# Mutational analysis of an antibody interface with a DUF302 protein

The surface covered by the antibody is a largely helical patch on a DUF302 domain-containing protein from Actinomycetota. It comprises the C-terminal helix, the loop and short helix before it, and the edge of another helix, with charged side chains interspersed among alanines and prolines. The binder is an Fv of 232 residues. All structures here are computed, so every effect on binding is a prediction rather than a measurement.

Target sequence: MDIALVATTRGPFDEAVARTRKALGDQGFGVLTEIDIKTTLNAKLGGGAGDELGDYLILGACNPQFAQRALKALPQIGVLLPCNVVLRTGADEDGVVVVEAMNPKLMAEVTDEPALVDIAAEVGRRLQAALDSL

Starting design: VH: EVQLVQSGAEVKKPGASVKVSCKASGYNLNDYAMHWVRQAPGQGLEWIGYIVPVFGSTTYARKFQGRVTMTADTSTSTVYMELSSLRSEDTAVYYCARRTFENPYGFVYWGQGTLVTVSS VL: DVQVTQSPSSLSASVGDRVTITCRSSQSLNEEKAKKSLSWYLHKPGKAPQLLIYEASNLASGVPDRFSGSGSGTDFTLTISSLQPEDFATYYCQQAVSKTRTFGQGTKVEIK

The predicted pose of the binder on its target:
Amino acid sequence: MDIALVATTRGPFDEAVARTRKALGDQGFGVLTEIDIKTTLNAKLGGGAGDELGDYLILGACNPQFAQRALKALPQIGVLLPCNVVLRTGADEDGVVVVEAMNPKLMAEVTDEPALVDIAAEVGRRLQAALDSL
Amino acid sequence: EVQLVQSGAEVKKPGASVKVSCKASGYNLNDYAMHWVRQAPGQGLEWIGYIVPVFGSTTYARKFQGRVTMTADTSTSTVYMELSSLRSEDTAVYYCARRTFENPYGFVYWGQGTLVTVSS
Amino acid sequence: DVQVTQSPSSLSASVGDRVTITCRSSQSLNEEKAKKSLSWYLHKPGKAPQLLIYEASNLASGVPDRFSGSGSGTDFTLTISSLQPEDFATYYCQQAVSKTRTFGQGTKVEIK
């Protein structure tokens, strides 16, 4: 709970990804990066390593206005950006997709920058709204 | 229009607790931390701490750690500050305060203040 | 723990006077951080504090231009170029450091 905002939604996985992209977009987040862990592990390690993990997709969500404000307040904060949103299949629950967004409160908790407290809150509310719409 | 409206004056005995409310309107409570500041008679302004309602996380000044608890009720757009083990030195006007969008360090929006009197 | 000390603690002045109040932080912050996190307030009895200056030198909305702020590092100044009757009040600086806020002890500006 502390590192992620969590929701569940129904599959198929590709449809859950599409809904999540739309939900993020409705809240002002563009998706800047995408990492398909299942495919990557299968390609890099072989032996069905990615198949054993199952579906695992990481979307890098970014709201440019909040990103600009955060980087202006603390340039080093870029090591925690963009806000990652993970989609993965739930263990032992067919047709359930788990969606986990990085909890933006971490930006304020691990830094000394007071400006990030409210930026994290604004991002957190909007990420939560996106997850609630799934 | 942002407005912060606080609960009415309280009179308490030493050792009791007081819970002051701050009802916010004109913005989404989950977008900003809510700070609390007090002023005892003849004293300067003193920062108590803040709550971040969307996360429920709090930060308190060292002086108040262990005696103050802040909570938020997003359904009523209200933040609460509870101060326990009251002493006569806790007699003060208590303010809730919020920053402006443009500057994250200064407080532009203030509640009207709540007088808490601690007397035997 | 950052301490913030204002000077003077009180002063007497007449309408039209130039008034200068200083604020000193006990901690040497990065000059850029110290400036951006330094605010000045006006406070009158029975009223909520009013933000005058933010980021050390920027006027808050609706604040008359007779108020100005300057400084960096550990030393900051609020100046009232020509004191008006409504300016008799107590003035506070505030430094934001890490996740906390620290107010100076206040400077009371009284009518002479």

Binder residues carry the prefix H: (heavy chain) or L: (light chain) and are numbered sequentially along each chain; target residues have no prefix. Each variant is made from, and compared with, the best design so far, called the template.

## 1. H:A33V

H:A33, in CDR-H1, hydrogen-bonds to D118 through its backbone. Its mutation to valine is predicted to be severely deleterious, and the starting design remains the template. The variant cannot be placed reliably on the target. A branched side chain may obstruct the close approach that the backbone bond requires.

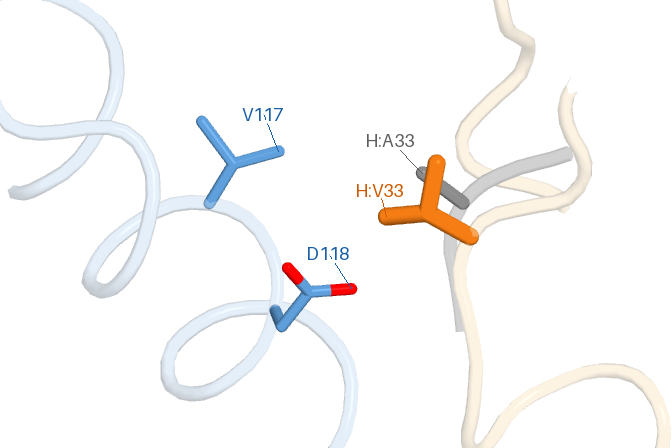
H:A33V beside V117 and D118, with the old side chain in gray, the new one in orange and target residues in blue. In every panel, a dashed line is a polar contact in that particular model; the description keeps to bonds found in a majority of the models.

## 2. L:K36M

Methionine replaces L:K36, a CDR-L1 lysine that only grazes K72. The mutation is predicted to be neutral and is not kept. Methionine rests against K72, while elsewhere H:F101 gains contact with Q65 and H:D31 loses its salt bridge to R126. These gains and losses may roughly cancel.

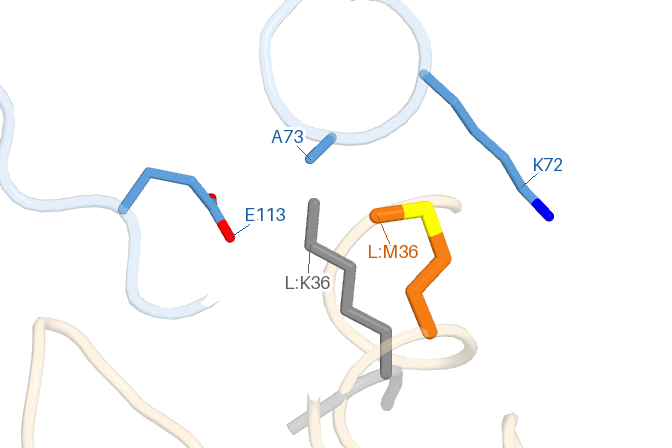
L:K36M with target residues K72, A73 and E113.

## 3. H:F101V + L:K36R

The same lysine beside K72 now becomes arginine, and H:F101, which lies against R69 from CDR-H3, becomes valine. Predicted binding is stronger, and the variant becomes the template. H:V101 has no consistent target contact in this model, whereas L:R36 hydrogen-bonds to the backbone of A73 and forms a salt bridge with E113. The broad guanidinium group, able to engage several acceptors at once, is a plausible source of the gain, but neither mutation is tested alone, so the credit cannot be assigned.

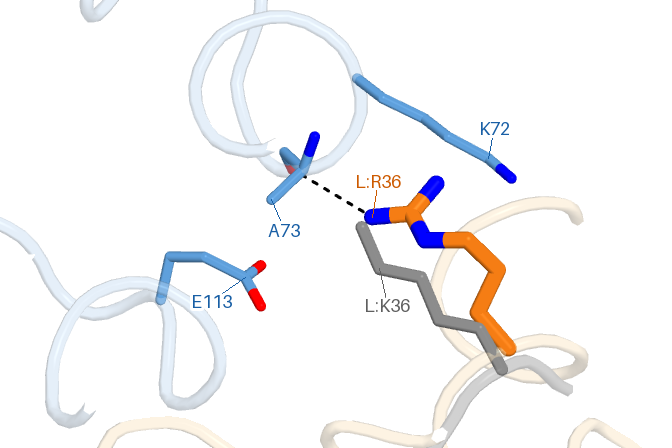
L:K36R with target residues K72, A73 and E113.

## 4. H:F55E + H:R99H

H:F55, in CDR-H2, covers P104, K105, A120, A121 and G124. H:R99, in CDR-H3, contacts D118 and forms a salt bridge with it, but also lies near the positive charge of R69. Changing them to glutamate and histidine, respectively, is predicted to be highly damaging, and both mutations are dropped. No dependable model of the complex emerges. Burying a carboxylate on a mostly nonpolar patch is probably costly, although the histidine may contribute too.

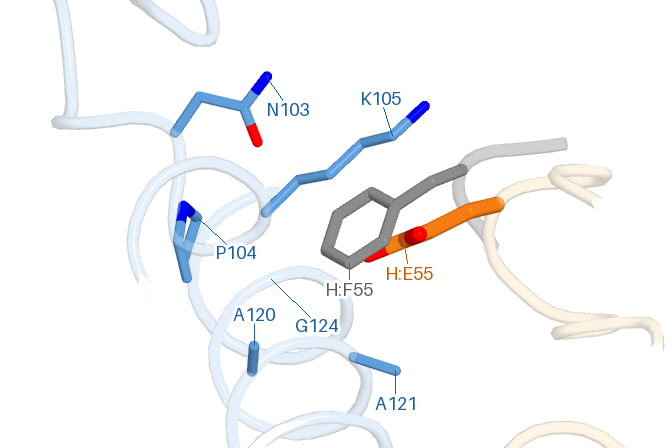
H:F55E among N103, P104, K105, A120, A121 and G124.

## 5. H:Y50S

The CDR-H2 tyrosine H:Y50, which leans on V117, is shortened to serine. Predicted binding is far weaker, so the tyrosine stays. The binding geometry becomes uncertain, leaving no new contacts to interpret. Serine is probably too short to cover V117, and removing the ring may also deprive neighbouring loops of support.

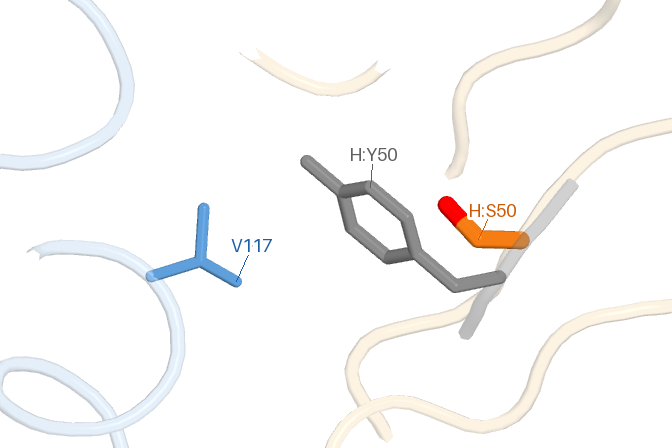
H:Y50S next to target residue V117.

## 6. H:F55R

Arginine takes the place of the H:F55 ring that spans P104, K105, A120, A121 and G124. This mutation is predicted to be strongly deleterious and is discarded. The antibody no longer adopts a well-defined position on the target. Since variants with either charge here fare badly, the likely requirement is a hydrophobic group that lies flat over the small alanine and glycine residues.

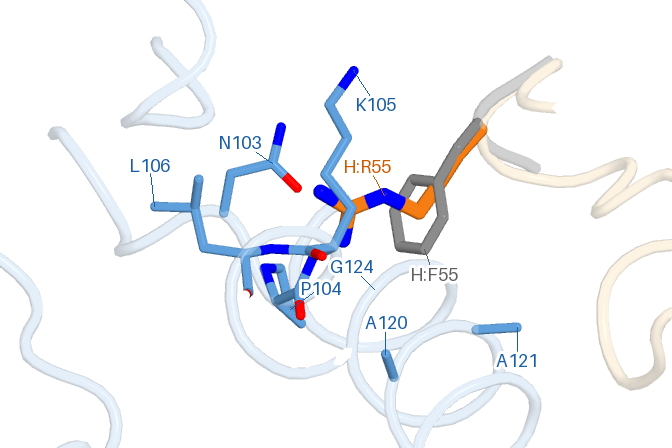
H:F55R, overlaid on the template's pose, with N103, P104, K105, L106, A120, A121 and G124.

## 7. H:Y32K

In the template, H:Y32 of CDR-H1 sits against D118. With lysine in its place, predicted binding is much weaker, and the template is unchanged. The model is too uncertain to show contacts. Although a positive charge might seem suited to D118 and nearby E122, a flexible lysine may be unable to reproduce the ring's packing or its support of the loop.

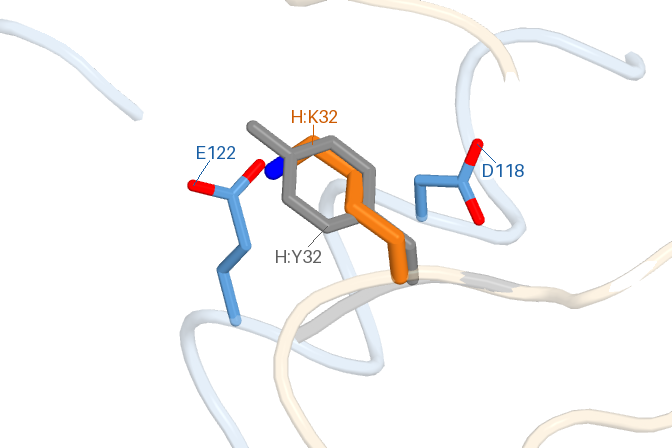
H:Y32K, overlaid on the template's pose, with D118 and E122.

## 8. L:K99N

L:K99, in CDR-L3, hydrogen-bonds to the backbone of A108 and E109. Asparagine is predicted to be tolerated, with no clear gain, and is not carried forward. It settles against D112, making side-chain and backbone hydrogen bonds, while L:S98 loses its own packing against that residue. One set of polar contacts appears to substitute for another.

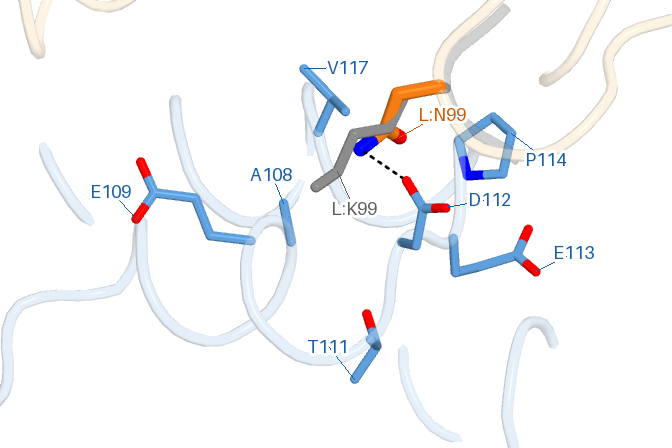
L:K99N with A108, E109, T111, D112, E113, P114 and V117.

## 9. H:R99Y

Tyrosine replaces H:R99, the arginine that pairs with D118 close to R69. The change is predicted to be deleterious and is set aside. Tyrosine still touches D118 but cannot form the salt bridge. It plausibly keeps a bulky group against the carboxylate without offering a compensating charge.

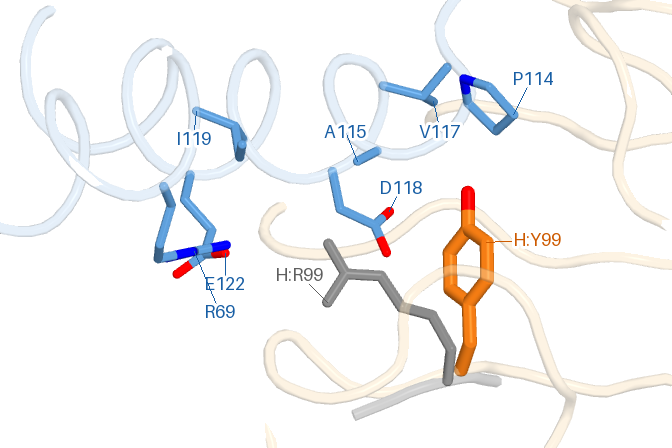
H:R99Y with R69, P114, A115, V117, D118, I119 and E122.

## 10. L:K99Y

L:K99, the hydrogen-bond donor to the A108 and E109 backbone, is mutated to tyrosine. Predicted binding is far weaker, and the template keeps lysine. No trustworthy arrangement of the complex is found. Given that asparagine is tolerated, loss of charge is an unlikely explanation by itself; the rigid ring may fit poorly where the short helix turns into the loop.

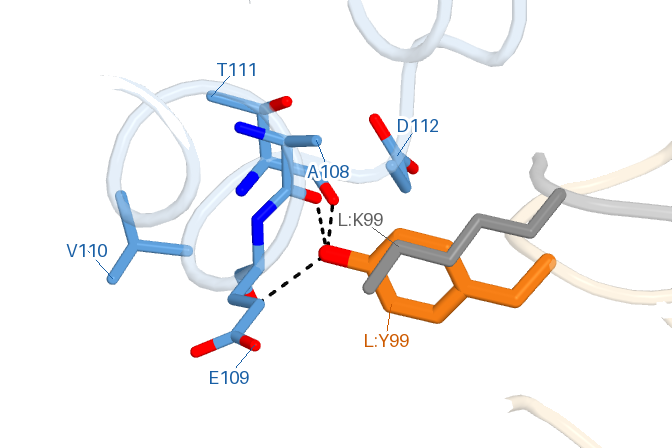
L:K99Y with A108, E109, V110, T111 and D112.

## 11. L:A96V

L:A96, in CDR-L3, scarcely reaches P114. Enlarging it to valine is predicted to be beneficial, and this variant becomes the template. Valine now packs against the proline ring, although L:K99 loses its hydrogen bond to the E109 backbone. The added methyl groups probably fill a small gap and bury more nonpolar surface.

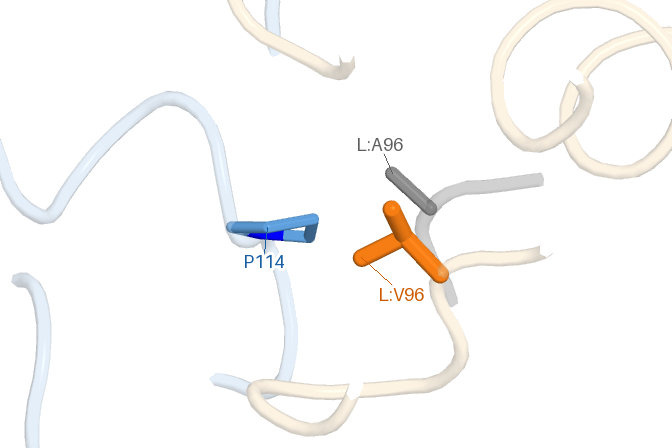
L:A96V beside target residue P114.

## 12. H:N30M

H:N30, a CDR-H1 asparagine lying along R125, becomes methionine. The exchange is predicted to be neutral, and asparagine is retained. Methionine makes the same kind of contact with R125, which suggests that extra hydrophobicity has little to offer beside this charged residue.

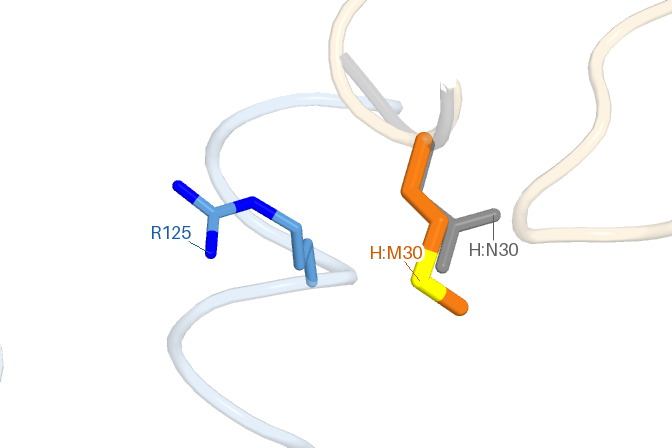
H:N30M beside target residue R125.

## 13. H:R99S

H:R99, still touching D118 and forming a salt bridge with it, is reduced to serine. The mutation is predicted to be advantageous and enters the template. Serine only brushes D118; elsewhere, L:R36 gains a hydrogen bond to the K72 backbone and loses its salt bridge with E113.

These contacts do not readily explain the gain. One possibility is that a large residue here carries a cost in crowding or desolvation, which arginine partly repays through its charge, tyrosine does not, and serine avoids.

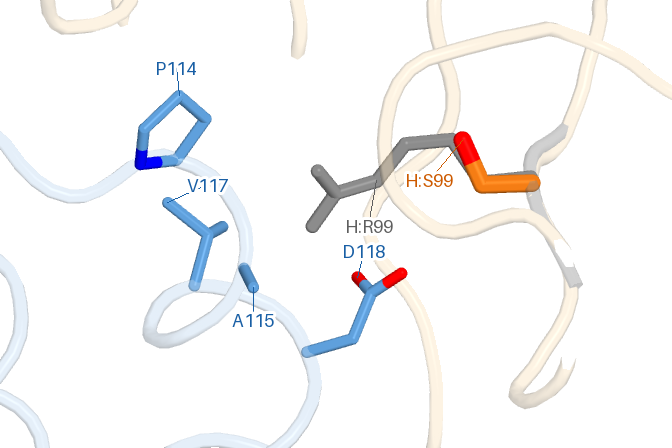
H:R99S with P114, A115, V117 and D118.

## 14. H:A33N + L:K99Y

Asparagine replaces H:A33, whose backbone bonds to D118. Tyrosine replaces L:K99, which now hydrogen-bonds to the backbone of A108 and T111 and lies against A108 and V117. The pair is predicted to be severely damaging, and neither mutation is kept. The complex cannot be modelled with confidence. L:K99Y alone has a similar effect in variant 10 and could account for this one, so the effect of H:A33N remains unresolved.

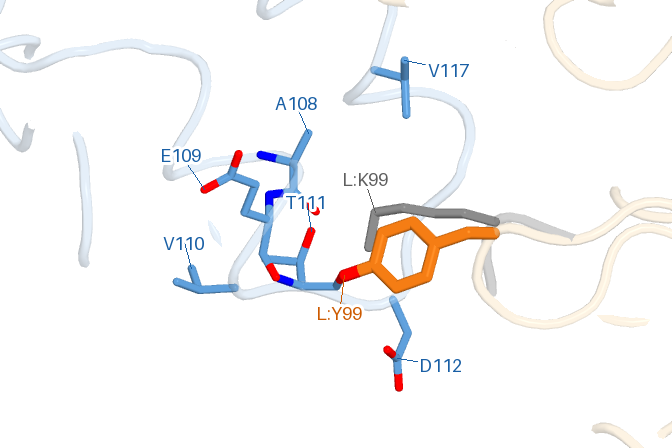
L:K99Y, overlaid on the template's pose, with A108, E109, V110, T111, D112 and V117.

## 15. H:P104E

H:P104, a CDR-H3 proline resting on A115, is changed to glutamate. Predicted binding is weaker, and proline stays. Glutamate forms a salt bridge with R69 and contacts A115 and I119, while H:S99 gains a hydrogen bond to D118. However, H:Y105 no longer packs against E113, and L:R36 loses its bond to the K72 backbone. These losses, together with greater loop flexibility and the cost of desolvating glutamate, may outweigh the new interactions.

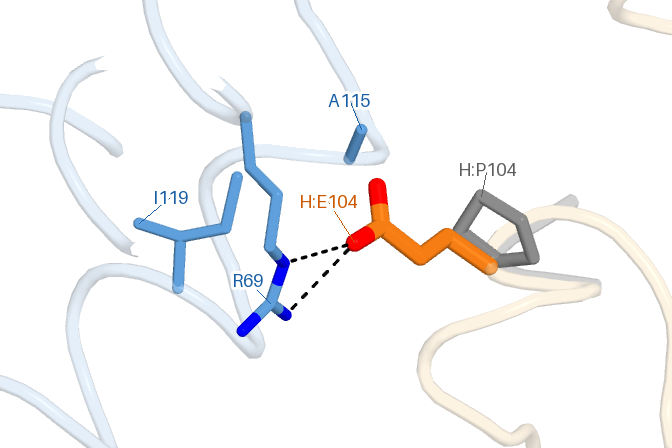
H:P104E with R69, A115 and I119.

## The final design

The best design is variant 13, which carries H:R99S + H:F101V + L:K36R + L:A96V. Its predicted binding is far stronger than that of the starting design, and its interface is modelled with confidence. In this model H:V101 does touch R69.

Final sequence: VH: EVQLVQSGAEVKKPGASVKVSCKASGYNLNDYAMHWVRQAPGQGLEWIGYIVPVFGSTTYARKFQGRVTMTADTSTSTVYMELSSLRSEDTAVYYCARSTVENPYGFVYWGQGTLVTVSS VL: DVQVTQSPSSLSASVGDRVTITCRSSQSLNEEKAKRSLSWYLHKPGKAPQLLIYEASNLASGVPDRFSGSGSGTDFTLTISSLQPEDFATYYCQQVVSKTRTFGQGTKVEIK

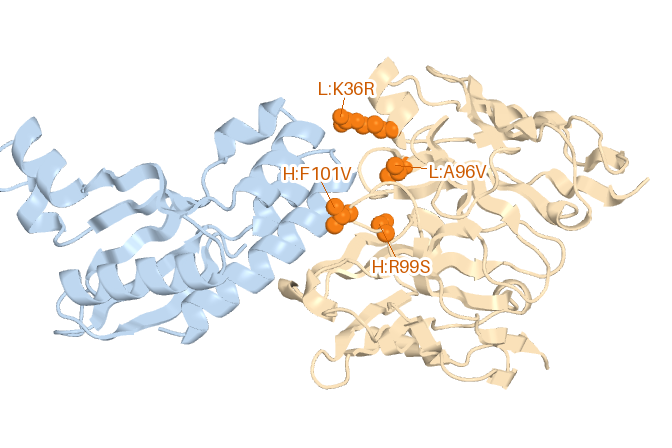
The final complex, with the target in pale blue, the binder in pale orange and side chains that differ from the start as orange spheres.

## What the target asks of a binder

The predictions favor nonpolar cover for the small residues of the C-terminal helix. H:F55 lies over A120, A121 and G124, H:Y50 meets V117, H:P104 meets A115, and L:V96 joins H:Y105 around P114. Near D118, they favor an aromatic ring at H:32 and small residues at H:33 and H:99, with the H:33 backbone supplying a hydrogen bond.

Polar contacts surround this core. H:D31 pairs with R125 and R126, although it is never varied. Arginine at L:36, adopted together with valine at H:101, reaches the backbone of K72 and A73. L:99 accepts lysine or asparagine, and H:30 accepts asparagine or methionine.

The predictions argue against charge at H:55, lysine at H:32, serine at H:50, valine at H:33, glutamate at H:104, and tyrosine at either H:99 or L:99. On this surface they appear to favor close fit over additional salt bridges.